# Reading the interface between a minibinder and an NTF2 family protein

The starting design is a 93-residue minibinder that lays its fourth helix across its target, a nuclear transport factor 2 (NTF2) family protein from Staphylococcaceae. Every structure and binding outcome here is computed, and none has been measured.

Target sequence: MPHVHLLAAWQNNNIEKIKEIIDKNVQTNIIYDDGIKYEQGYDEFIAGIQRCLDETKSSNLEWQFDVMHKTERGTANVVIIKISRGDEHYNVSEKAALCIFTFETVGEKDRKLIRAYVEKGVANN

Starting design: NRGRLEADKVLYQEVIALLNQRLSILQNEKDLEKIIAKAKLIEERPYWKLFVEKFMVETTIENPEDDILVAKFYIAQMKRFLSFTEKALRRLN

Co-folded model of the target and the binder:
């Protein structure tokens, strides 16, 4: 259940565990609120996650995860997740990130995140 | 719609109870075979099966330490869903 371990680490602000789950050769495409796409490697992706974790913590917000679909391509698991934030009164943000994460076995045994496609600023329906 | 919200509320309440039972087993039992056997009793429950289907949960127990974190994660998420559902129901009144 690599996606659950990633989300649990995310919820607990455990960046070291997140770094462990994400493959060093991860390929990411992130579309920001303005619609501009950025291709990012490991270091940029981790830095972006760290910034999101810090902002959420400093704003006293909590993470909400909605696993929308799970499928596979051969030995790879593909998961569609909507990531949003809520406050201490359980109100959720109007915007969310829609993510397509691909996990595959890298090296000996653990599945790692090898690819991410992220659409930021989508409606949180 | 009130009917769907009430059904969701019951689901979240029942799943939280089952997850707490699973967490207790993981925290208090040391023998992996006994943990798996006790967990199967929970996994046979109708609301557990509905939880697995609705949230695409994988239930394999391999590492009790990791599975404790996973159970705590789902408890937190279900509590948030329950709170949103209860808030929505109050707005219908």
């Amino acid at each position: 259940m690599p996606h659950v371990h990633l989300l649990a680490a995310w919820q607990n602000n455990n960046i070291e565990k997140i770094k462990e789950i994400i493959d060093k050769n991860v390929q990411t495409n992130i579309i920001y609120d303005d619609g501009i796409k950025y291709e990012q490697g490991y270091d940029e992706f981790i830095a972006g996650i760290q910034r999101c974790l810090d902002e959420t913590k400093s704003s006293n917000l909590e993470w909400q995860f909605d696993v929308m679909h799970k499928t596979e391509r051969g030995t790879a698991n593909v998961v569609i997740i909507k990531i949003s934030r809520g406050d201490e009164h359980y109100n959720v943000s109007e915007k969310a990130a829609l993510c397509i994460f691909t996990f595959e076995t890298v090296g000996e045994k653990d599945r790692k995140l090898i690819r991410a496609y992220v659409e930021k600023g989508v409606a949180n329906n | 719609n009130r009917g769907r919200l009430e059904a969701d509320k019951v689901l979240y309440q029942e799943v939280i109870a089952l997850l707490n039972q699973r967490l207790s087993i993981l925290q208090n039992e040391k023998d992996l075979e006994k943990i798996i056997a006790k967990a199967k009793l929970i996994e046979e429950r109708p609301y557990w099966k509905l939880f697995v289907e609705k949230f695409m949960v994988e239930t394999t127990i391999e590492n009790p330490e990791d599975d404790i974190l996973v159970a705590k994660f789902y408890i937190a998420q279900m509590k948030r869903f329950l709170s949103f559902t209860e808030k929505a129901l109050r707005r219908l009144n």

At one end of helix 4, binder D66, V70 and Y74 meet the target's N-terminal region around M1, V4 and H5. In the middle, binder F73 rests between a target helix and a strand, while binder Q77 hydrogen-bonds to that strand's backbone. Farther along, binder R80, S83, F84 and K87 reach the target loop around Y90. A binder loop carrying M56 and E58 adds contacts near target M1 and K70.

## Mutant 1: F73V

Binder F73 nestles among target V4, L7, A8, Q11 and F65. Once F73V is made, the binder is predicted to grip the target more loosely than the starting design does.

The mutant has no reliable modelled position on the target, so its contacts cannot be read. Valine is hydrophobic but short, and it probably cannot fill the space between the target's helix and strand as a ring does. F73 stays.

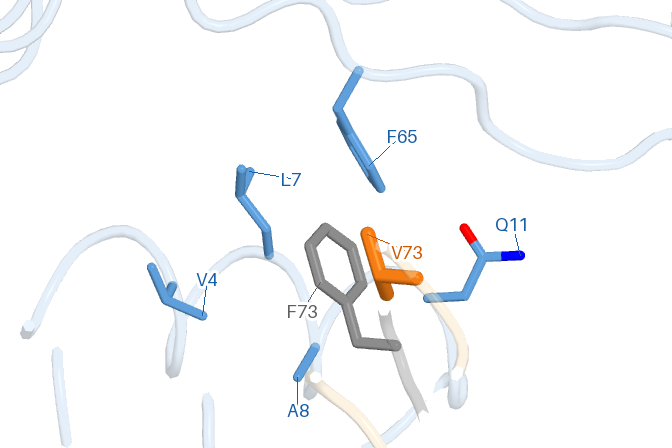
F73V beside target V4, L7, A8, Q11 and F65, with the old side chain gray, the new one orange and target residues blue, as in all the close-ups. These views use one predicted model apiece and draw its polar contacts as dashes; some don't hold up in repeat predictions, and the text doesn't count them.

## Mutant 2: V70R and R80I

Binder V70 touches target M1 and V4, while binder R80 forms a salt bridge with target E62 and leans on Y90. Carrying V70R and R80I, the binder is expected to be about as strong as the starting design.

Binder R70 still touches target V4, and I80 lies against target E62 without pairing charges. Binder D66 gains a hydrogen bond to target H5, while binder M56 and Y74 lose touch with target K70 and V4, respectively. Gains and losses may cancel, though the edits cannot be judged separately. Neither is kept.

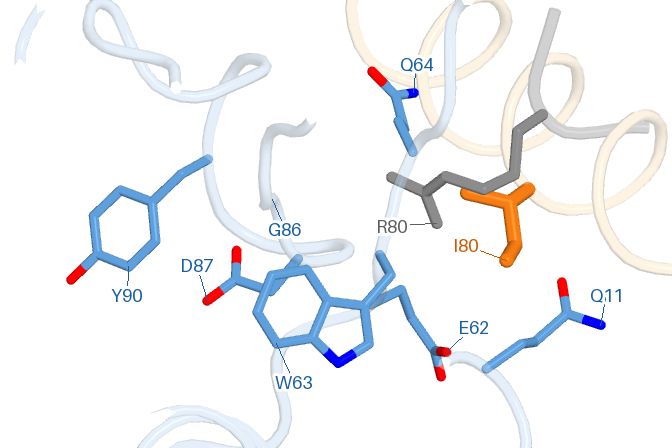
R80I with nearby target residues, including E62, W63, Q64 and Y90.

## Mutant 3: K87R

Binder K87, late in helix 4, hydrogen-bonds to target N91 and the backbone of H89. K87R makes predicted binding no different from that of the starting design.

Arginine keeps the bond to N91 and loses the one to H89. Both side chains are long, positive hydrogen-bond donors, which may make them interchangeable at this edge of the interface. K87 stays.

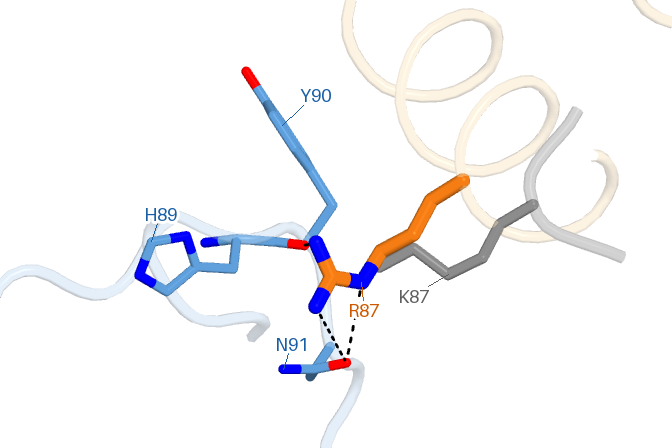
K87R beside target H89, Y90 and N91.

## Mutant 4: E58F

From the binder's loop, E58 touches target M1 and forms a salt bridge with target K70. With E58F, modelled binding deteriorates relative to the starting design.

The placement of the binder becomes uncertain. A likely cause is that phenylalanine offers the target's lysine no negative charge, and its added hydrophobic surface does not compensate. The edit is dropped.

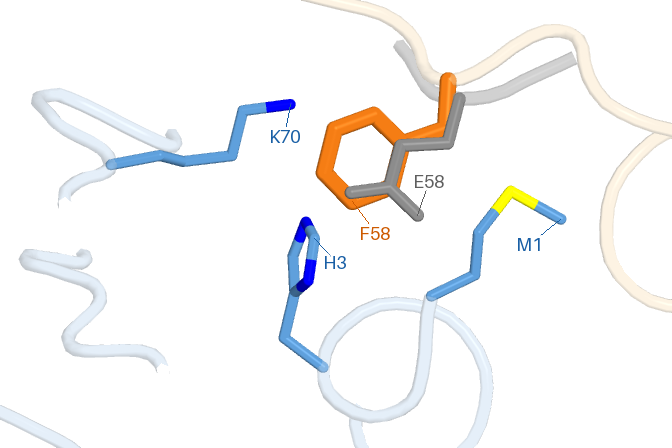
E58F beside target M1, H3 and K70.

## Mutant 5: S83F

Binder S83 presents only a small polar side chain to target Y90. Once S83F is made, the binder is predicted to grip the target far more tightly than the starting design does.

The new ring lies against both H89 and Y90 of the target, plausibly burying aromatic surface that serine cannot cover. The whole binder also shifts. Binder E58 gains a hydrogen bond to the backbone of target M1, and binder E62 and D66 form salt bridges with target R111 and K17, respectively. In exchange, binder M56 leaves target H69, binder Q77 loses its bond to target Q11, and binder R80 parts from target E62. The benefit may therefore come from both the ring and the new seating. S83F is carried forward in the best design so far.

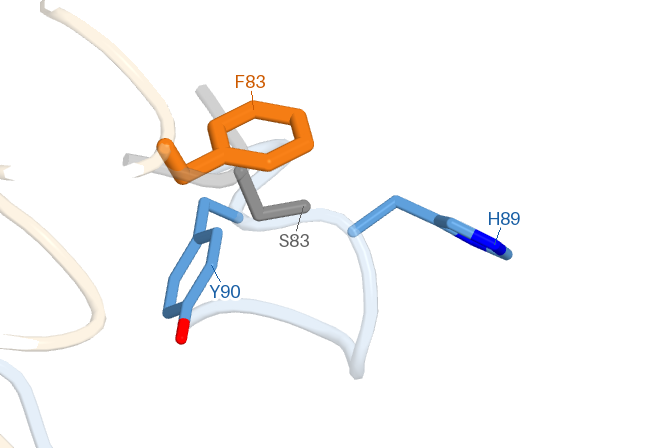
S83F beside target H89 and Y90.

## Mutant 6: Y74S

Binder Y74, in helix 4, rests against target V4. Carrying Y74S, the binder is expected to be much weaker than the best design so far.

Serine makes no lasting contact with the target. Binder F73 picks up target Q11, but the salt bridge from binder E62 to target R111 disappears. The tyrosine ring probably helps shield the hydrophobic V4 from water, a job for which serine is too small. Y74 stays.

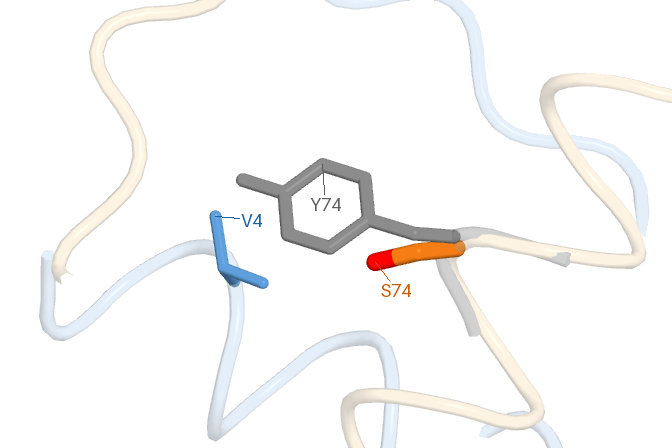
Y74S beside target V4.

## Mutant 7: R80Y

In the shifted arrangement, binder R80 lies along target Q64 and Y90, hydrogen-bonds to the backbone of target F65 and pairs with target D66. R80Y makes predicted binding much weaker than in the best design so far.

Tyrosine preserves the packing but loses the hydrogen bond and the salt bridge, and binder E62 again separates from target R111. Arginine's charged tip thus appears to matter. Its removal may be tolerated in mutant 2 because it has different partners in the starting arrangement. R80 stays.

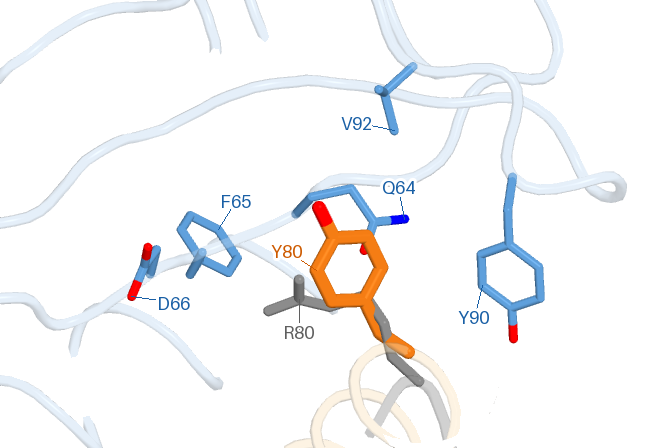
R80Y beside target Q64, F65, D66, Y90 and V92.

## Mutant 8: A76Y and F83I

Binder A76 only grazes target Q11, while binder F83 covers target H89 and Y90. With A76Y and F83I, computed binding deteriorates sharply relative to the best design so far.

Binder Y76 now presses on Q11, but I83 reaches only Y90. The binder moves, and its E62, L69 and V70 lose target R111, N12 and H5, respectively. Either the missing ring at 83 or the extra bulk at 76 could unseat the helix, and this pair cannot distinguish them. Both are dropped.

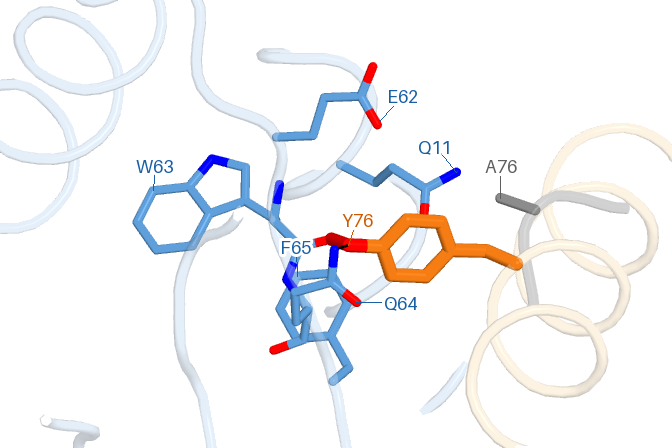
A76Y beside target Q11, E62, W63, Q64 and F65.

## Mutant 9: F55I and R80A

Binder F55, in helix 3, has no consistent partner on the target, whereas binder R80 engages target Q64, F65, D66 and Y90. Once F55I and R80A are made, the binder is predicted to hold the target far more loosely than the best design so far does.

Binder I55 remains out of contact, and A80 retains only target Y90. Binder F73 gains target Q11, while binder E62 loses target R111. Mutant 7 makes the missing arginine the likelier cause, although F55I may contribute. Neither edit is kept.

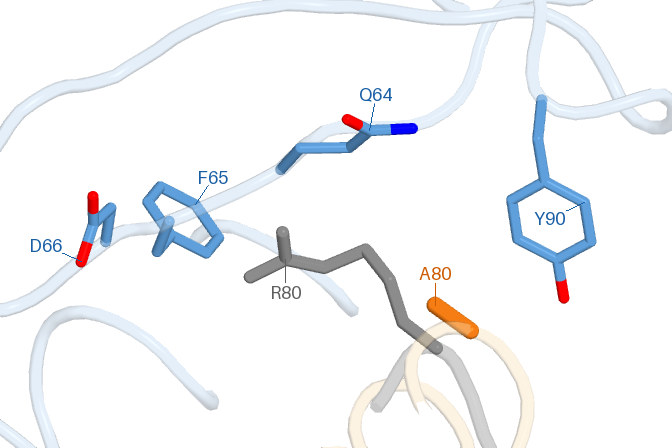
R80A beside target Q64, F65, D66 and Y90.

## Mutant 10: L69I

Binder L69, early in helix 4, sits against target N12. Carrying L69I, the binder is modelled as much weaker than the best design so far.

Isoleucine merely brushes target A8, and the binder slides, regaining some starting contacts at target H5, H69 and K70. It loses its salt bridges to target K17 and R111, and binder V70 leaves target H5. Isoleucine has leucine's atoms but branches closer to the backbone, which may be enough to disturb the fit between the helices. L69 stays.

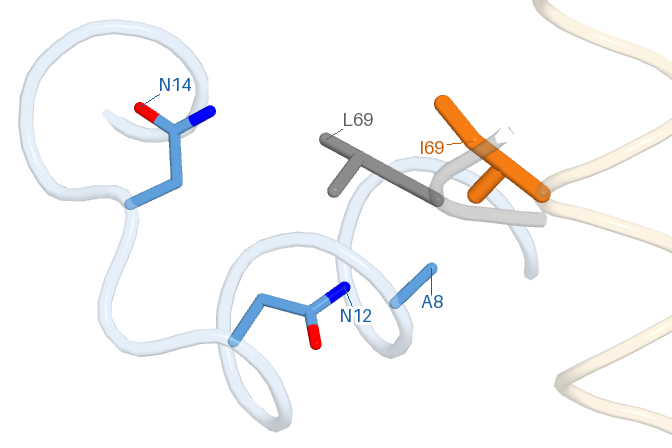
L69I beside target A8, N12 and N14.

## Mutant 11: F55Y

Binder F55 lies just before the contacting loop and makes no stable contact itself. F55Y makes no appreciable difference to predicted binding compared with the best design so far.

Tyrosine just skims target K70. The position is probably too peripheral for an added hydroxyl to matter, and F55 is retained.

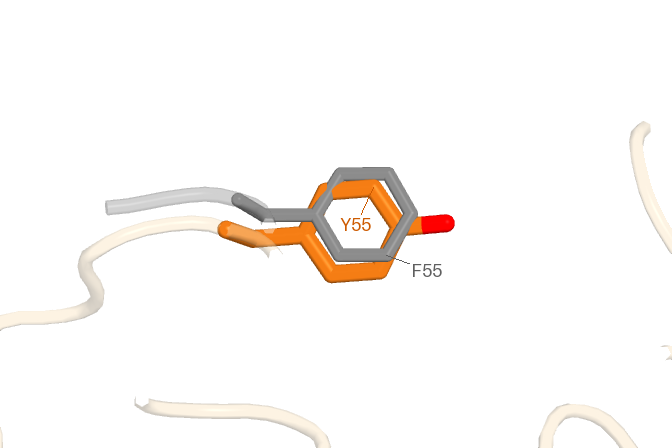
F55Y, with no target residue close enough to be drawn.

## Mutant 12: M56D

Binder M56, in the loop, lays an uncharged side chain against target K70. With M56D, predicted binding improves relative to the best design so far.

Aspartate forms a salt bridge with K70 and also touches target M1. A negative charge probably suits the lysine better than methionine's nonpolar surface does. The bridge from binder E62 to target R111 is lost here too, so its loss alone is unlikely to explain the earlier setbacks. M56D joins S83F in the best design so far.

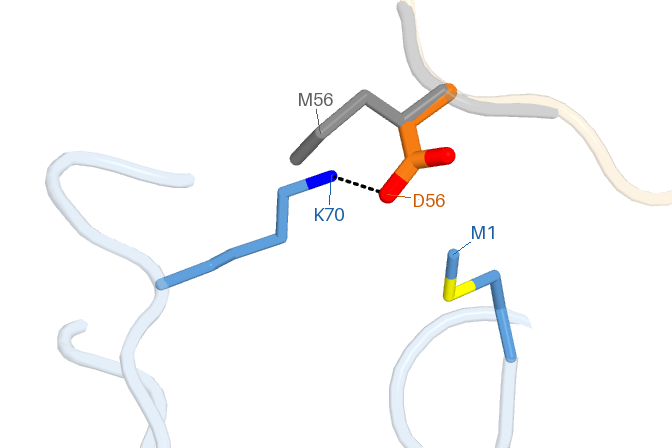
M56D beside target M1 and K70.

## Mutant 13: D56Y

Binder D56 now touches target M1 and pairs with target K70. Once D56Y is made, the binder is expected to grip more loosely than the best design so far does.

Tyrosine makes only glancing contact with M1, and the salt bridge is gone. This supports the inference that charge is worth more than bulk at this position. D56 stays.

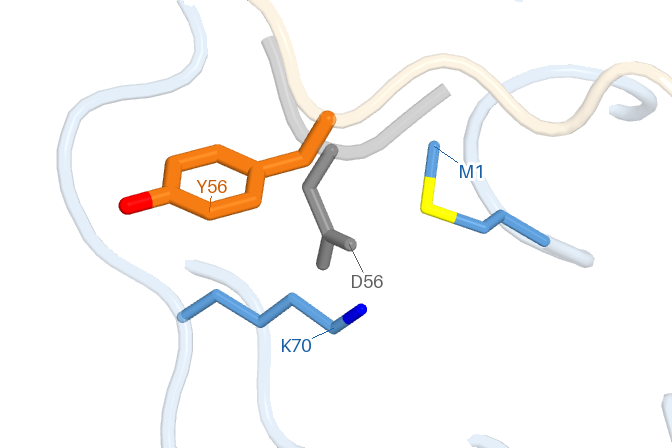
D56Y beside target M1 and K70.

## Mutant 14: F73T

In the current design, binder F73 fits against target V4, L7, A8 and F65. Carrying F73T, the binder is predicted to be far weaker than the best design so far.

As with valine, no dependable bound arrangement emerges. Threonine is short and partly polar, so it likely leaves this hydrophobic patch uncovered. Both replacements also branch near the backbone, which tends to disfavor a helix. The edit is dropped.

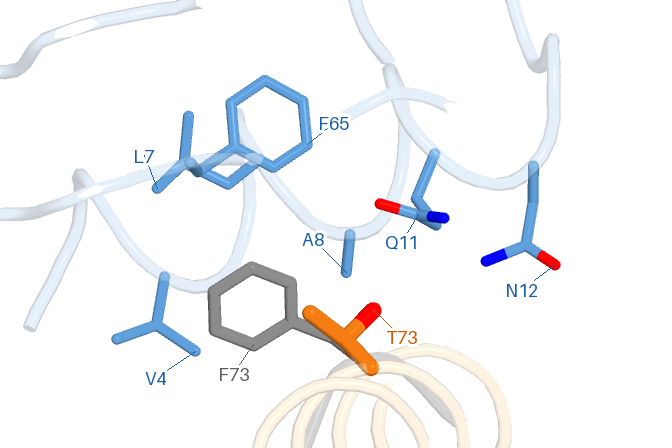
F73T beside target V4, L7, A8, Q11, N12 and F65.

## Mutant 15: F84H

Binder F84, like its neighbor F83, leans on target Y90. F84H leaves modelled binding about the same as in the best design so far.

Histidine scarcely reaches Y90, and binder E58 no longer packs against target M1. Position 84 seems to play a supporting part, perhaps because binder R80 and F83 already cover the tyrosine. F84 is retained.

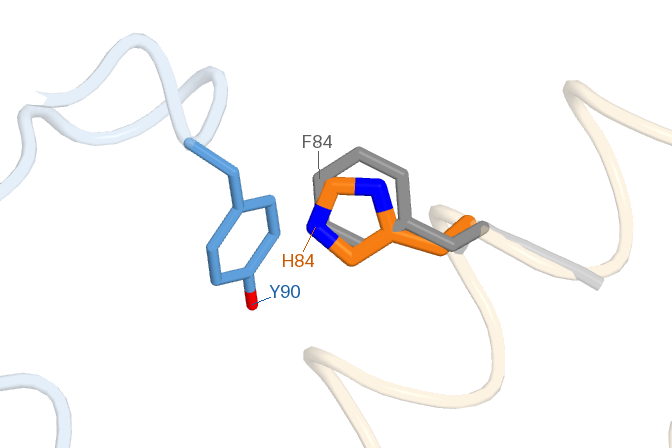
F84H beside target Y90.

## Mutant 16: V70H and Q77K

Binder V70 touches target V4 and H5, and binder Q77 hydrogen-bonds to the backbone of target F65. With V70H and Q77K, predicted binding deteriorates greatly relative to the best design so far.

Binder H70 keeps valine's partners and adds a hydrogen bond to H5. Binder K77, however, finds no steady partner, and binder L69 loses contact with target A8. Trading a backbone hydrogen bond for an unpaired charge is a plausible cause, but neither edit is tested alone. Both are dropped.

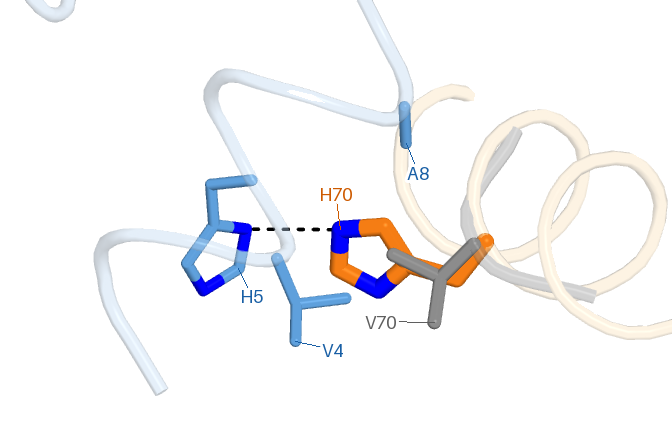
V70H beside target V4, H5 and A8.

## Mutant 17: D67E and F73Y

Binder D67, early in helix 4, has no lasting target contact, while binder F73 sits among target V4, L7, A8 and F65. Once D67E and F73Y are made, the binder is predicted to grip the target more tightly than the best design so far does.

Binder E67 hydrogen-bonds to target H5, probably because glutamate reaches one carbon farther than aspartate. Y73 keeps phenylalanine's partners, consistent with a need for an aromatic ring there. The gain belongs to the pair, since neither edit is isolated, and both are carried forward.

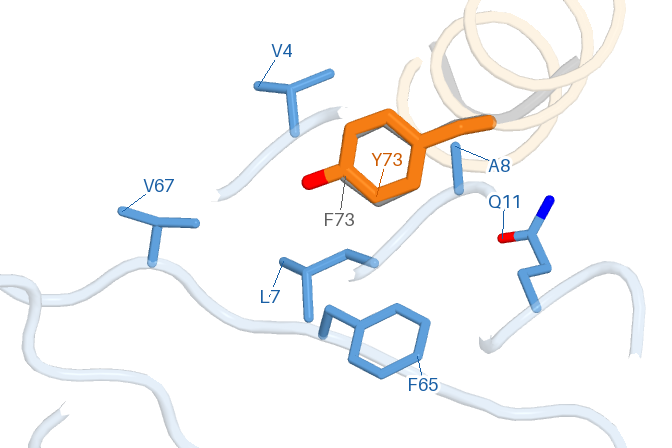
F73Y beside target V4, L7, A8, Q11, F65 and V67.

## The resulting design

The best design overall carries M56D, D67E, F73Y and S83F. It is predicted to bind far better than the start, and its interface is modelled with confidence.

Final design: NRGRLEADKVLYQEVIALLNQRLSILQNEKDLEKIIAKAKLIEERPYWKLFVEKFDVETTIENPEDEILVAKYYIAQMKRFLFFTEKALRRLN

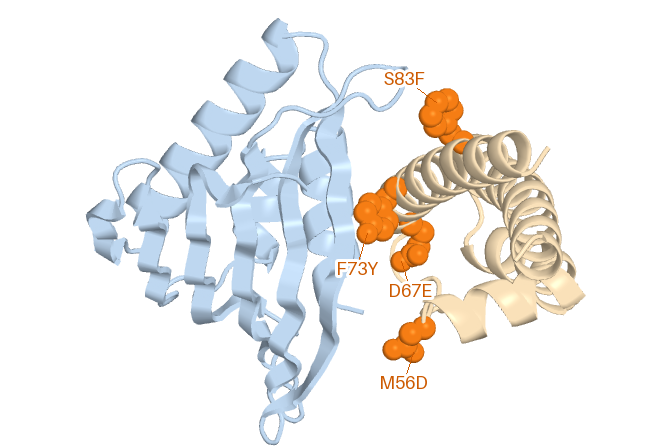
The whole final complex, with the target pale blue, the binder pale orange and the side chains that differ from the start as orange spheres.

## What this target wants from a binder

The predictions favor a helix that presents aromatic rings to separate patches of the target. Tyrosine or phenylalanine at binder position 73 covers target V4, L7, A8 and F65, helped by binder Y74 over V4. Phenylalanine at binder position 83 covers target H89 and Y90.

Between these patches, the favored design has binder Q77 and R80 hydrogen-bonding to the backbone of target F65, with R80 also pairing with target D66. The evidence is firmer for R80, which is tested alone. Around the target's N-terminal region, the predictions favor leucine at binder position 69 and a rim of acidic side chains. Binder D56 meets target K70, E58 meets target M1 and R111, and E67 meets target H5, while the untested binder D66 pairs with target K17.

Binder positions 55, 84 and 87 appear to tolerate similar side chains. The predictions disfavor small residues at 73 or 74, aromatic rings in place of the loop's acids, isoleucine at 69, and removal of R80 once it engages the target strand's backbone.